# Designing a nanobody against a Gimesia zinc-finger protein

The target is a transcription factor zinc-finger domain-containing protein from Gimesia, possibly a single domain of it.

Target sequence: MFYYIEELCPICRTGLIGFRMCSDNKTIALLCDECGSVWLNFEEISVESALFPESPEYYVEQLQSSLALSTGAKWATKDEIDTAGFTNLIAGESDSISD

Starting nanobody, numbered sequentially along the chain: QVQLVESGGGSVQAGGSLRLSCAASGNTSSIFRMGWFRQAPGKEREGVAALYVVVGITYYADSVKGRFTVSLDNAKNTVYLQMNSLKPEDTALYYCAAAVPSRGFDFDIFGQYDYWGQGTQVTVSA

This is the structural model for those sequences.
Amino acid sequence: MFYYIEELCPICRTGLIGFRMCSDNKTIALLCDECGSVWLNFEEISVESALFPESPEYYVEQLQSSLALSTGAKWATKDEIDTAGFTNLIAGESDSISD
Amino acid sequence: QVQLVESGGGSVQAGGSLRLSCAASGNTSSIFRMGWFRQAPGKEREGVAALYVVVGITYYADSVKGRFTVSLDNAKNTVYLQMNSLKPEDTALYYCAAAVPSRGFDFDIFGQYDYWGQGTQVTVSA
Repeated sequence: MFYYIEELCPICRTGLIGFRMCSDNKTIALLCDECGSVWLNFEEISVESALFPESPEYYVEQLQSSLALSTGAKWATKDEIDTAGFTNLIAGESDSISD
Repeated sequence: QVQLVESGGGSVQAGGSLRLSCAASGNTSSIFRMGWFRQAPGKEREGVAALYVVVGITYYADSVKGRFTVSLDNAKNTVYLQMNSLKPEDTALYYCAAAVPSRGFDFDIFGQYDYWGQGTQVTVSA
């Protein structure tokens, strides 16, 4: 199950922005499911604040953690989003988007 | 819906330079990333350089870092590959490619390209 916020990706204008559980199994970042734009501040979803970490690990120094599937990162579960305190930011869900 | 046309290939001696161009037409507003790829005879196609169109961030294969530069002229919908200090191992058919948004981003900067040019030959003689 893929959970997303209300804002569409401002970079590609069509992508859904999902909750990504980083490789540390603790930190949640925002990730566009289509173009790979990343946001760390859940209150500032803009072109200017978007990050594009390097392939293949998609490592974000500010988080000291990686977002790529190959590093153990994944789309966050409902329980993980709730535990992190972001339940109110969930605008919808999809079962057709997966790693 | 997107057409890509490469130009600027040719023959050059080792140590020389070439500049490739890729003119994009059609529904170009949907493109979020451009890439350059190359394929030598009998080898698999490999990524060379990539550029995120909106933010201007660039990435390079290790084999070309410091020698190749990718750039974009938005007014002409044209991406360029400046190739300096060319080596015989750079000899290949060079392709331009464009990525549009699609579900299932795979974390590969050189993956998920939807539109491809027909290629331009680069030959570097010793």

All structures are predicted, and every verdict on binding is computed from their interfaces rather than measured.

## Variant 1: Phe105 to Leu

Changing the binder's Phe105 to Leu, in CDR3, lowers predicted affinity relative to the starting design, our initial reference. Phe105 forms a backbone hydrogen bond with target Asp33 and lies against target Glu34, Cys35, Gly36 and Tyr58. The variant has no reliable pose, so leucine may be too small to cover this surface.

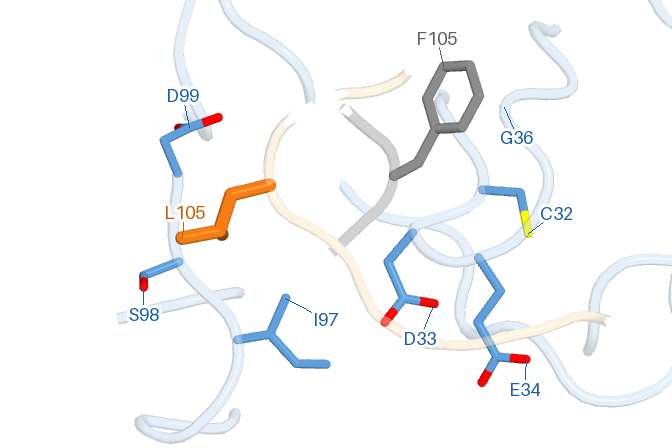
Phe105 to Leu, laid onto the earlier pose near target Asp33, Glu34 and Gly36, with the old side chain gray, the new one orange and target residues blue. Each close-up shows one of several predicted models, with close polar atoms joined by dashes; only those that persist from model to model count as bonds in the text.

## Variant 2: Ile109 to Asn

With Ile109 changed to Asn in CDR3, the binder comes out behind in the prediction. Isoleucine rests against target Ser55 and hydrogen-bonds to it through its own backbone. Asparagine could make the same bond, yet the complex cannot be placed with confidence, suggesting that the nonpolar side chain matters too.

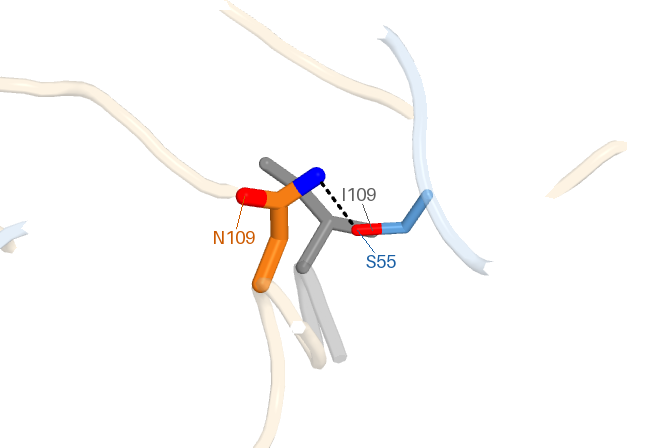
Ile109 to Asn beside target Ser55.

## Variant 3: Phe32 to Leu

The modelled interface improves when the binder's Phe32 becomes Leu in CDR1. Both side chains contact target Cys35, so no new partner explains the gain. The smaller, more flexible leucine may simply fit more comfortably. This variant becomes the reference.

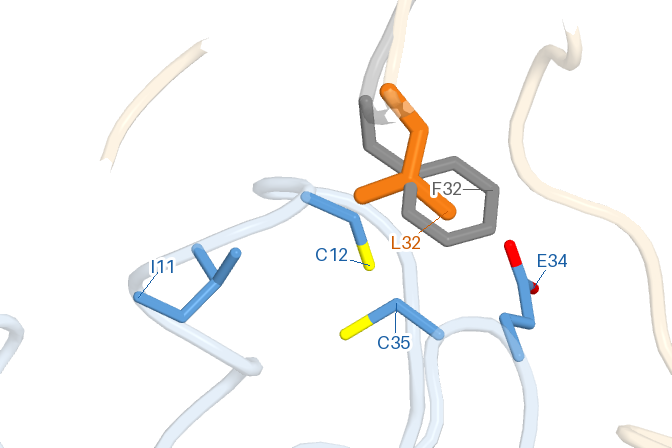
Phe32 to Leu near target Ile11, Cys12, Glu34 and Cys35.

## Variant 4: Ile57 to Arg

The CDR2 change Ile57 to Arg outperforms the reference in silico. Isoleucine only packs against target Phe52. Arginine keeps that contact, hydrogen-bonds to the same residue's backbone and forms a salt bridge with target Glu54. Its long stem and charged tip seem well suited to an aromatic ring bordered by an acid.

Nearby, binder Tyr52 gains contact with target Cys35, while binder Tyr59 gains a hydrogen bond to the backbone of target Pro53 and contact with target Ser55. Arg57 joins Leu32 in the reference.

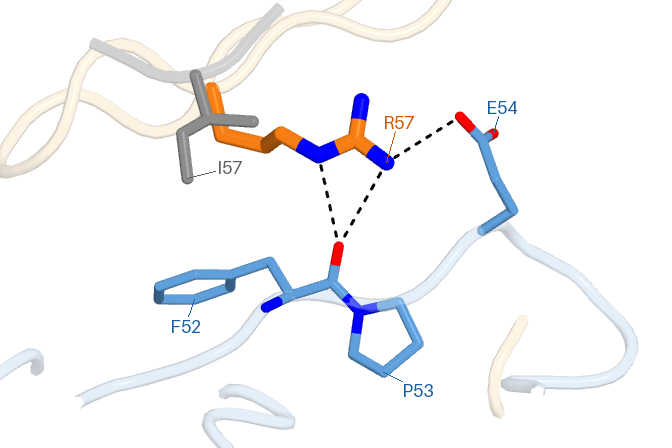
Ile57 to Arg alongside target Phe52, Pro53 and Glu54.

## Variant 5: Tyr52 to Trp

Predicted affinity is lower when the binder's Tyr52, in CDR2, becomes Trp. Both rings touch target Cys35 and Phe52, but only tyrosine hydrogen-bonds to the Cys35 backbone. Binder Tyr59 also loses contact with target Ser55. A larger ring apparently does not compensate for the missing hydroxyl, and tyrosine stays.

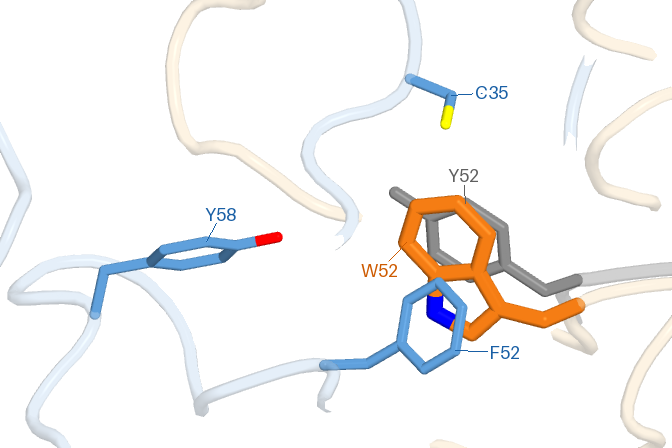
Tyr52 to Trp among target Cys35, Phe52 and Tyr58.

## Variant 6: Gly104 to Tyr

Changing Gly104 to Tyr in CDR3 puts the binder far behind in the prediction. Glycine pairs its backbone with that of target Asp33, whereas the variant yields no dependable pose. A bulky ring may obstruct this close approach, or the loop may need a conformation that glycine adopts more easily.

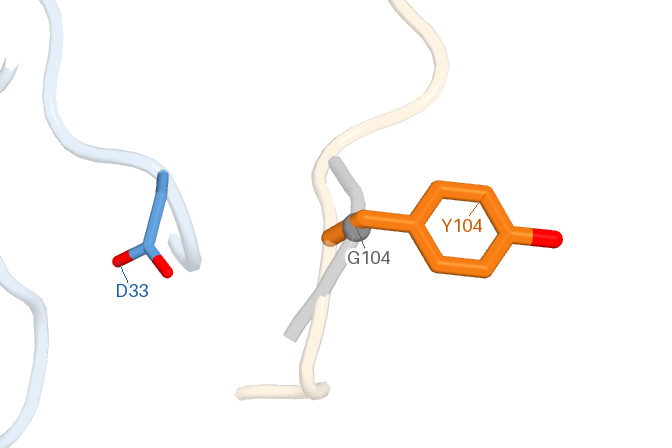
Gly104 to Tyr next to target Asp33.

## Variant 7: Leu32 to Phe

Returning the binder's Leu32 to Phe, now with Arg57 present, makes the modelled interface deteriorate sharply. Leucine sits against target Cys35, but the phenylalanine variant has no well-defined placement. This agrees with the earlier preference for leucine, although the ring is accommodated in the starting design and so is not simply excluded.

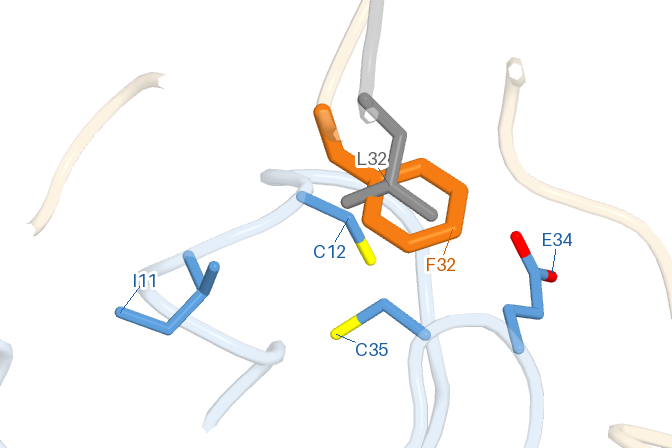
Leu32 to Phe near target Ile11, Cys12, Glu34 and Cys35.

## Variant 8: Asp108 to Gln

The CDR3 change Asp108 to Gln underperforms by a wide margin in silico. Aspartate only grazes target Ser55, and glutamine grazes Ser55 and Pro56. Binder Tyr59 loses its contact with target Ser55, but these small shifts hardly explain so large a drop. Aspartate may help hold the loop in shape.

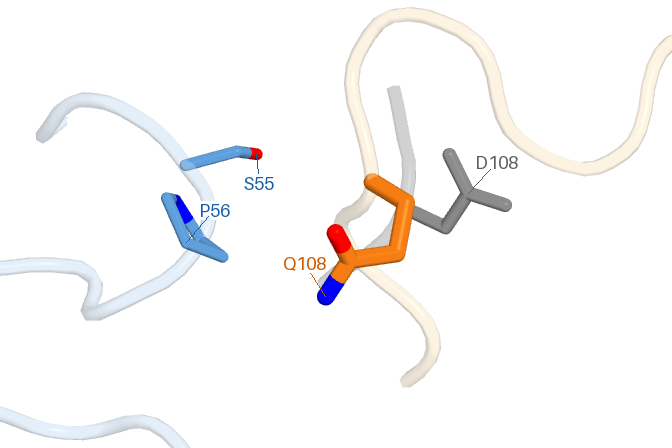
Asp108 to Gln beside target Ser55 and Pro56.

## Variant 9: Phe107 to Leu

Predicted affinity is much lower after changing Phe107 to Leu in CDR3. The ring nestles among target Arg20, Leu31, Tyr58, Leu67 and Ala68, while its backbone hydrogen-bonds to target Ser55. With leucine, no trustworthy pose emerges. This largely nonpolar pocket seems to need the size and flat shape of a ring.

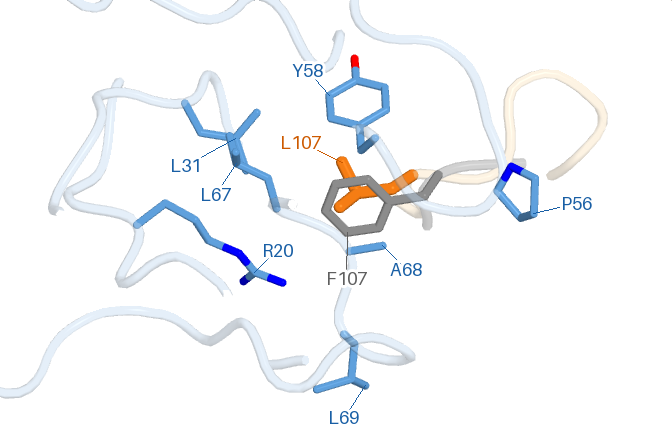
Phe107 to Leu among target Arg20, Leu31, Tyr58, Leu67 and Ala68.

## Variant 10: Phe105 to Tyr

When the binder's Phe105 becomes Tyr, the design comes out far behind in the prediction. No reliable pose replaces the reference's packing against target Glu34, Cys35, Gly36 and Tyr58. The added hydroxyl may lack room or a partner. Together with the leucine result, this suggests a site closely matched to phenylalanine.

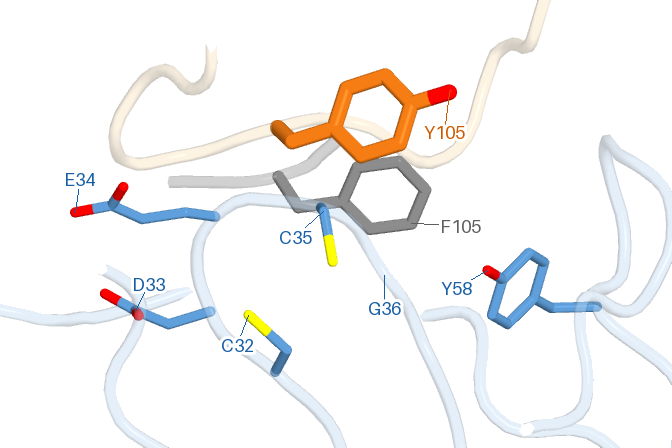
Phe105 to Tyr near target Glu34, Cys35, Gly36 and Tyr58.

## Variant 11: Val55 to Pro

The modelled interface deteriorates greatly with the binder's Val55 changed to Pro in CDR2. Proline still touches target Phe52, as valine does. However, binder Arg57 loses both its packing and its hydrogen bond with that residue, and binder Tyr52 loses its packing against target Cys35. Proline restricts the backbone and lacks an amide hydrogen, which may unsettle the loop.

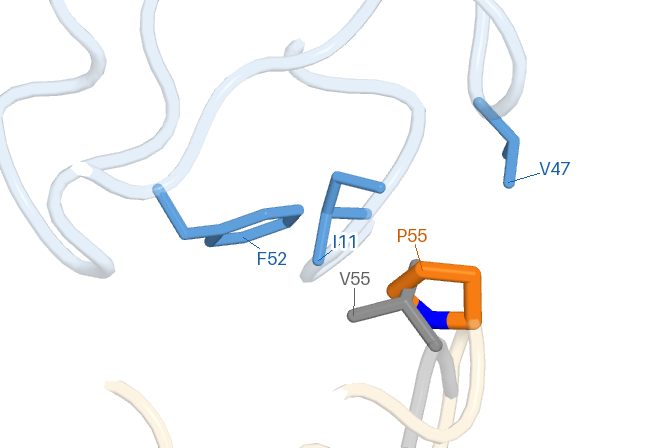
Val55 to Pro near target Ile11, Val47 and Phe52.

## Variant 12: Ser30 to Arg

Changing Ser30 to Arg in CDR1 raises predicted affinity. Serine has no consistent contact with the target, and arginine only brushes target Cys12 and Thr14. Such light contact leaves the gain largely unexplained, though positive charge may suit this acidic target. Arg30 is carried into the reference with Leu32 and Arg57.

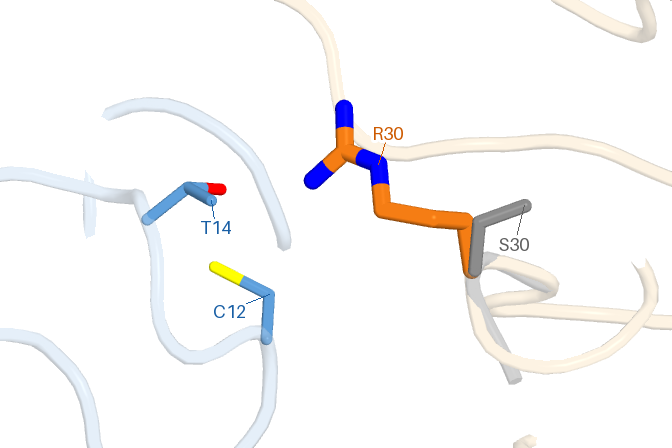
Ser30 to Arg beside target Cys12 and Thr14.

## Variant 13: Leu32 to Phe

With Arg30 in place, the binder's Leu32 to Phe change underperforms severely in silico. Leucine's contact with target Cys35 again gives way to an uncertain pose. The preference for the smaller side chain thus holds in each background tested.

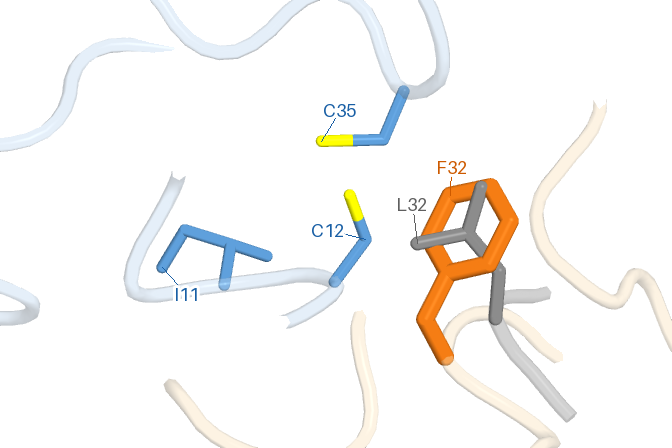
Leu32 to Phe near target Ile11, Cys12 and Cys35.

## Variant 14: Tyr52 to Trp

Changing the binder's Tyr52 to Trp in the current reference gives much lower predicted affinity. Tryptophan contacts target Cys35 and Phe52, but tyrosine's hydrogen bond to the Cys35 backbone disappears. Binder Arg57 also loses its hydrogen bond to target Phe52 and its salt bridge with target Glu54. The missing bond to Cys35, common to both tryptophan variants, is a likely contributor.

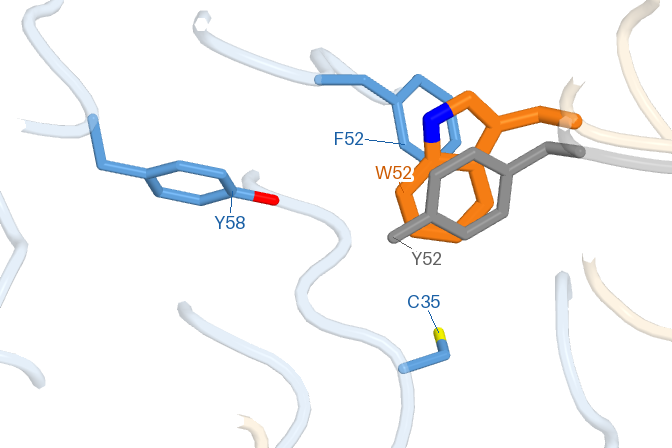
Tyr52 to Trp among target Cys35, Phe52 and Tyr58.

## Variant 15: Phe107 to Ser

The binder comes out far behind in the prediction with Phe107 changed to Ser. Serine keeps the backbone bond to target Ser55, still touches target Tyr58 and Ala68, and adds a hydrogen bond to the backbone of target Pro56. It no longer reaches target Arg20, Leu31 or Leu67.

Elsewhere, binder Phe105 trades target Glu34 and Cys35 for Leu31, binder Arg57 stops packing against target Phe52, and binder Arg103 gains packing and a salt bridge with target Asp33. The new contacts apparently cannot make up for an underfilled pocket.

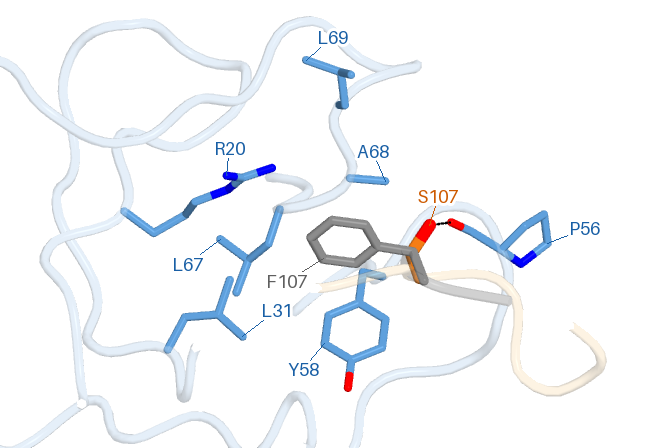
Phe107 to Ser among target Arg20, Leu31, Pro56, Tyr58, Leu67 and Ala68.

## Variant 16: Phe107 to Tyr

Changing the binder's Phe107 to Tyr causes a large deterioration in the modelled interface. Tyrosine retains the bond to target Ser55 and contacts with target Leu31, Tyr58 and Ala68, but it hydrogen-bonds to Arg20 instead of packing against it, and loses Leu67. Binder Arg103 gains salt bridges with target Asp33 and Glu34, while binder Arg57 loses its hydrogen bond to target Phe52. Leucine, serine and tyrosine all trail phenylalanine, suggesting that the pocket favors a plain nonpolar ring.

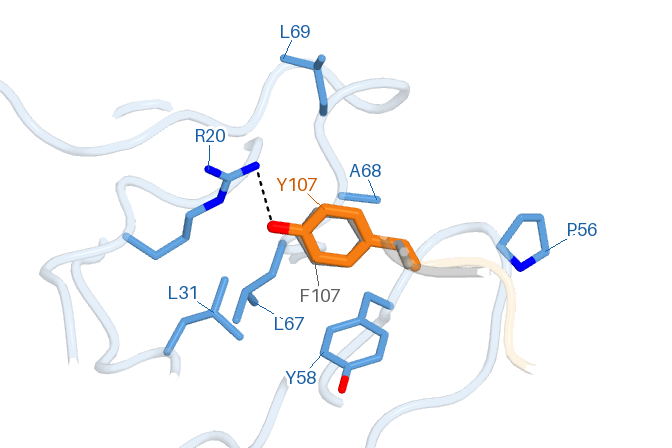
Phe107 to Tyr among target Arg20, Leu31, Tyr58, Leu67 and Ala68.

## Variant 17: Val55 to Pro

With Arg30 present, the binder's Val55 to Pro change underperforms in silico. Contact with target Phe52 persists, binder Val54 gains contact with target Val47, and binder Arg103 forms salt bridges with target Asp33 and Glu34. These additions do not explain a loss. Backbone restriction remains a plausible cause for both proline variants, and valine stays.

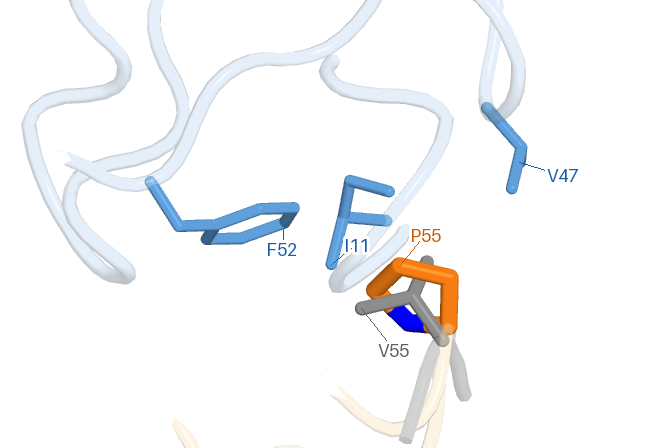
Val55 to Pro near target Ile11, Val47 and Phe52.

## The final design

The best design is variant 12, combining Ser30 to Arg, Phe32 to Leu and Ile57 to Arg. It comes out far ahead of the starting nanobody in the prediction, with moderate confidence in the modelled interface.

Final sequence: QVQLVESGGGSVQAGGSLRLSCAASGNTSRILRMGWFRQAPGKEREGVAALYVVVGRTYYADSVKGRFTVSLDNAKNTVYLQMNSLKPEDTALYYCAAAVPSRGFDFDIFGQYDYWGQGTQVTVSA

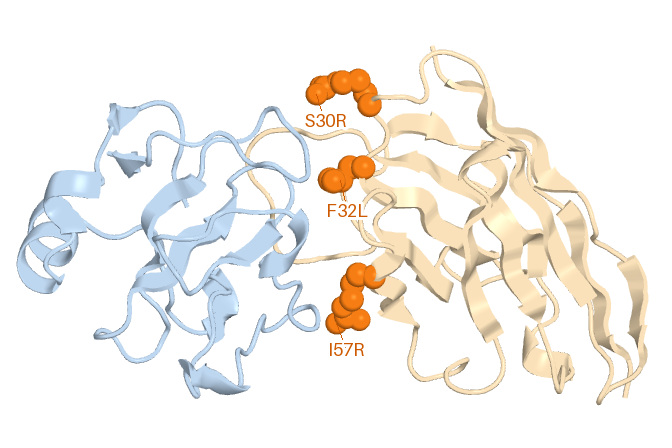
The final complex, with the target pale blue, the binder pale orange and side chains that differ from the start shown as orange spheres.

## What this target wants from a binder

In CDR3, the predictions favor phenylalanine at 105, against target residues 34 to 36 and Tyr58, and at 107, in the pocket around target Leu31, Tyr58 and Leu67. They also favor Gly104 against the backbone of target Asp33, and Asp108 and Ile109 near target Ser55. Binder Pro101, Arg103 and Tyr59 make further contacts but are untested.

Around target Phe52, the preferred CDR2 residues are a hydrogen-bonding Tyr52, a small nonpolar Val55 and an Arg57 that reaches target Glu54. In CDR1, the models prefer leucine at 32, against target Cys35, and arginine at the peripheral position 30.

The predictions disfavor shrinking either CDR3 ring or adding a hydroxyl to it, bulk at 104, phenylalanine at 32, tryptophan at 52, proline at 55, glutamine at 108 and asparagine at 109. Extra polar contacts help predicted binding where the existing packing survives, as with Arg57, but do not appear to replace that packing.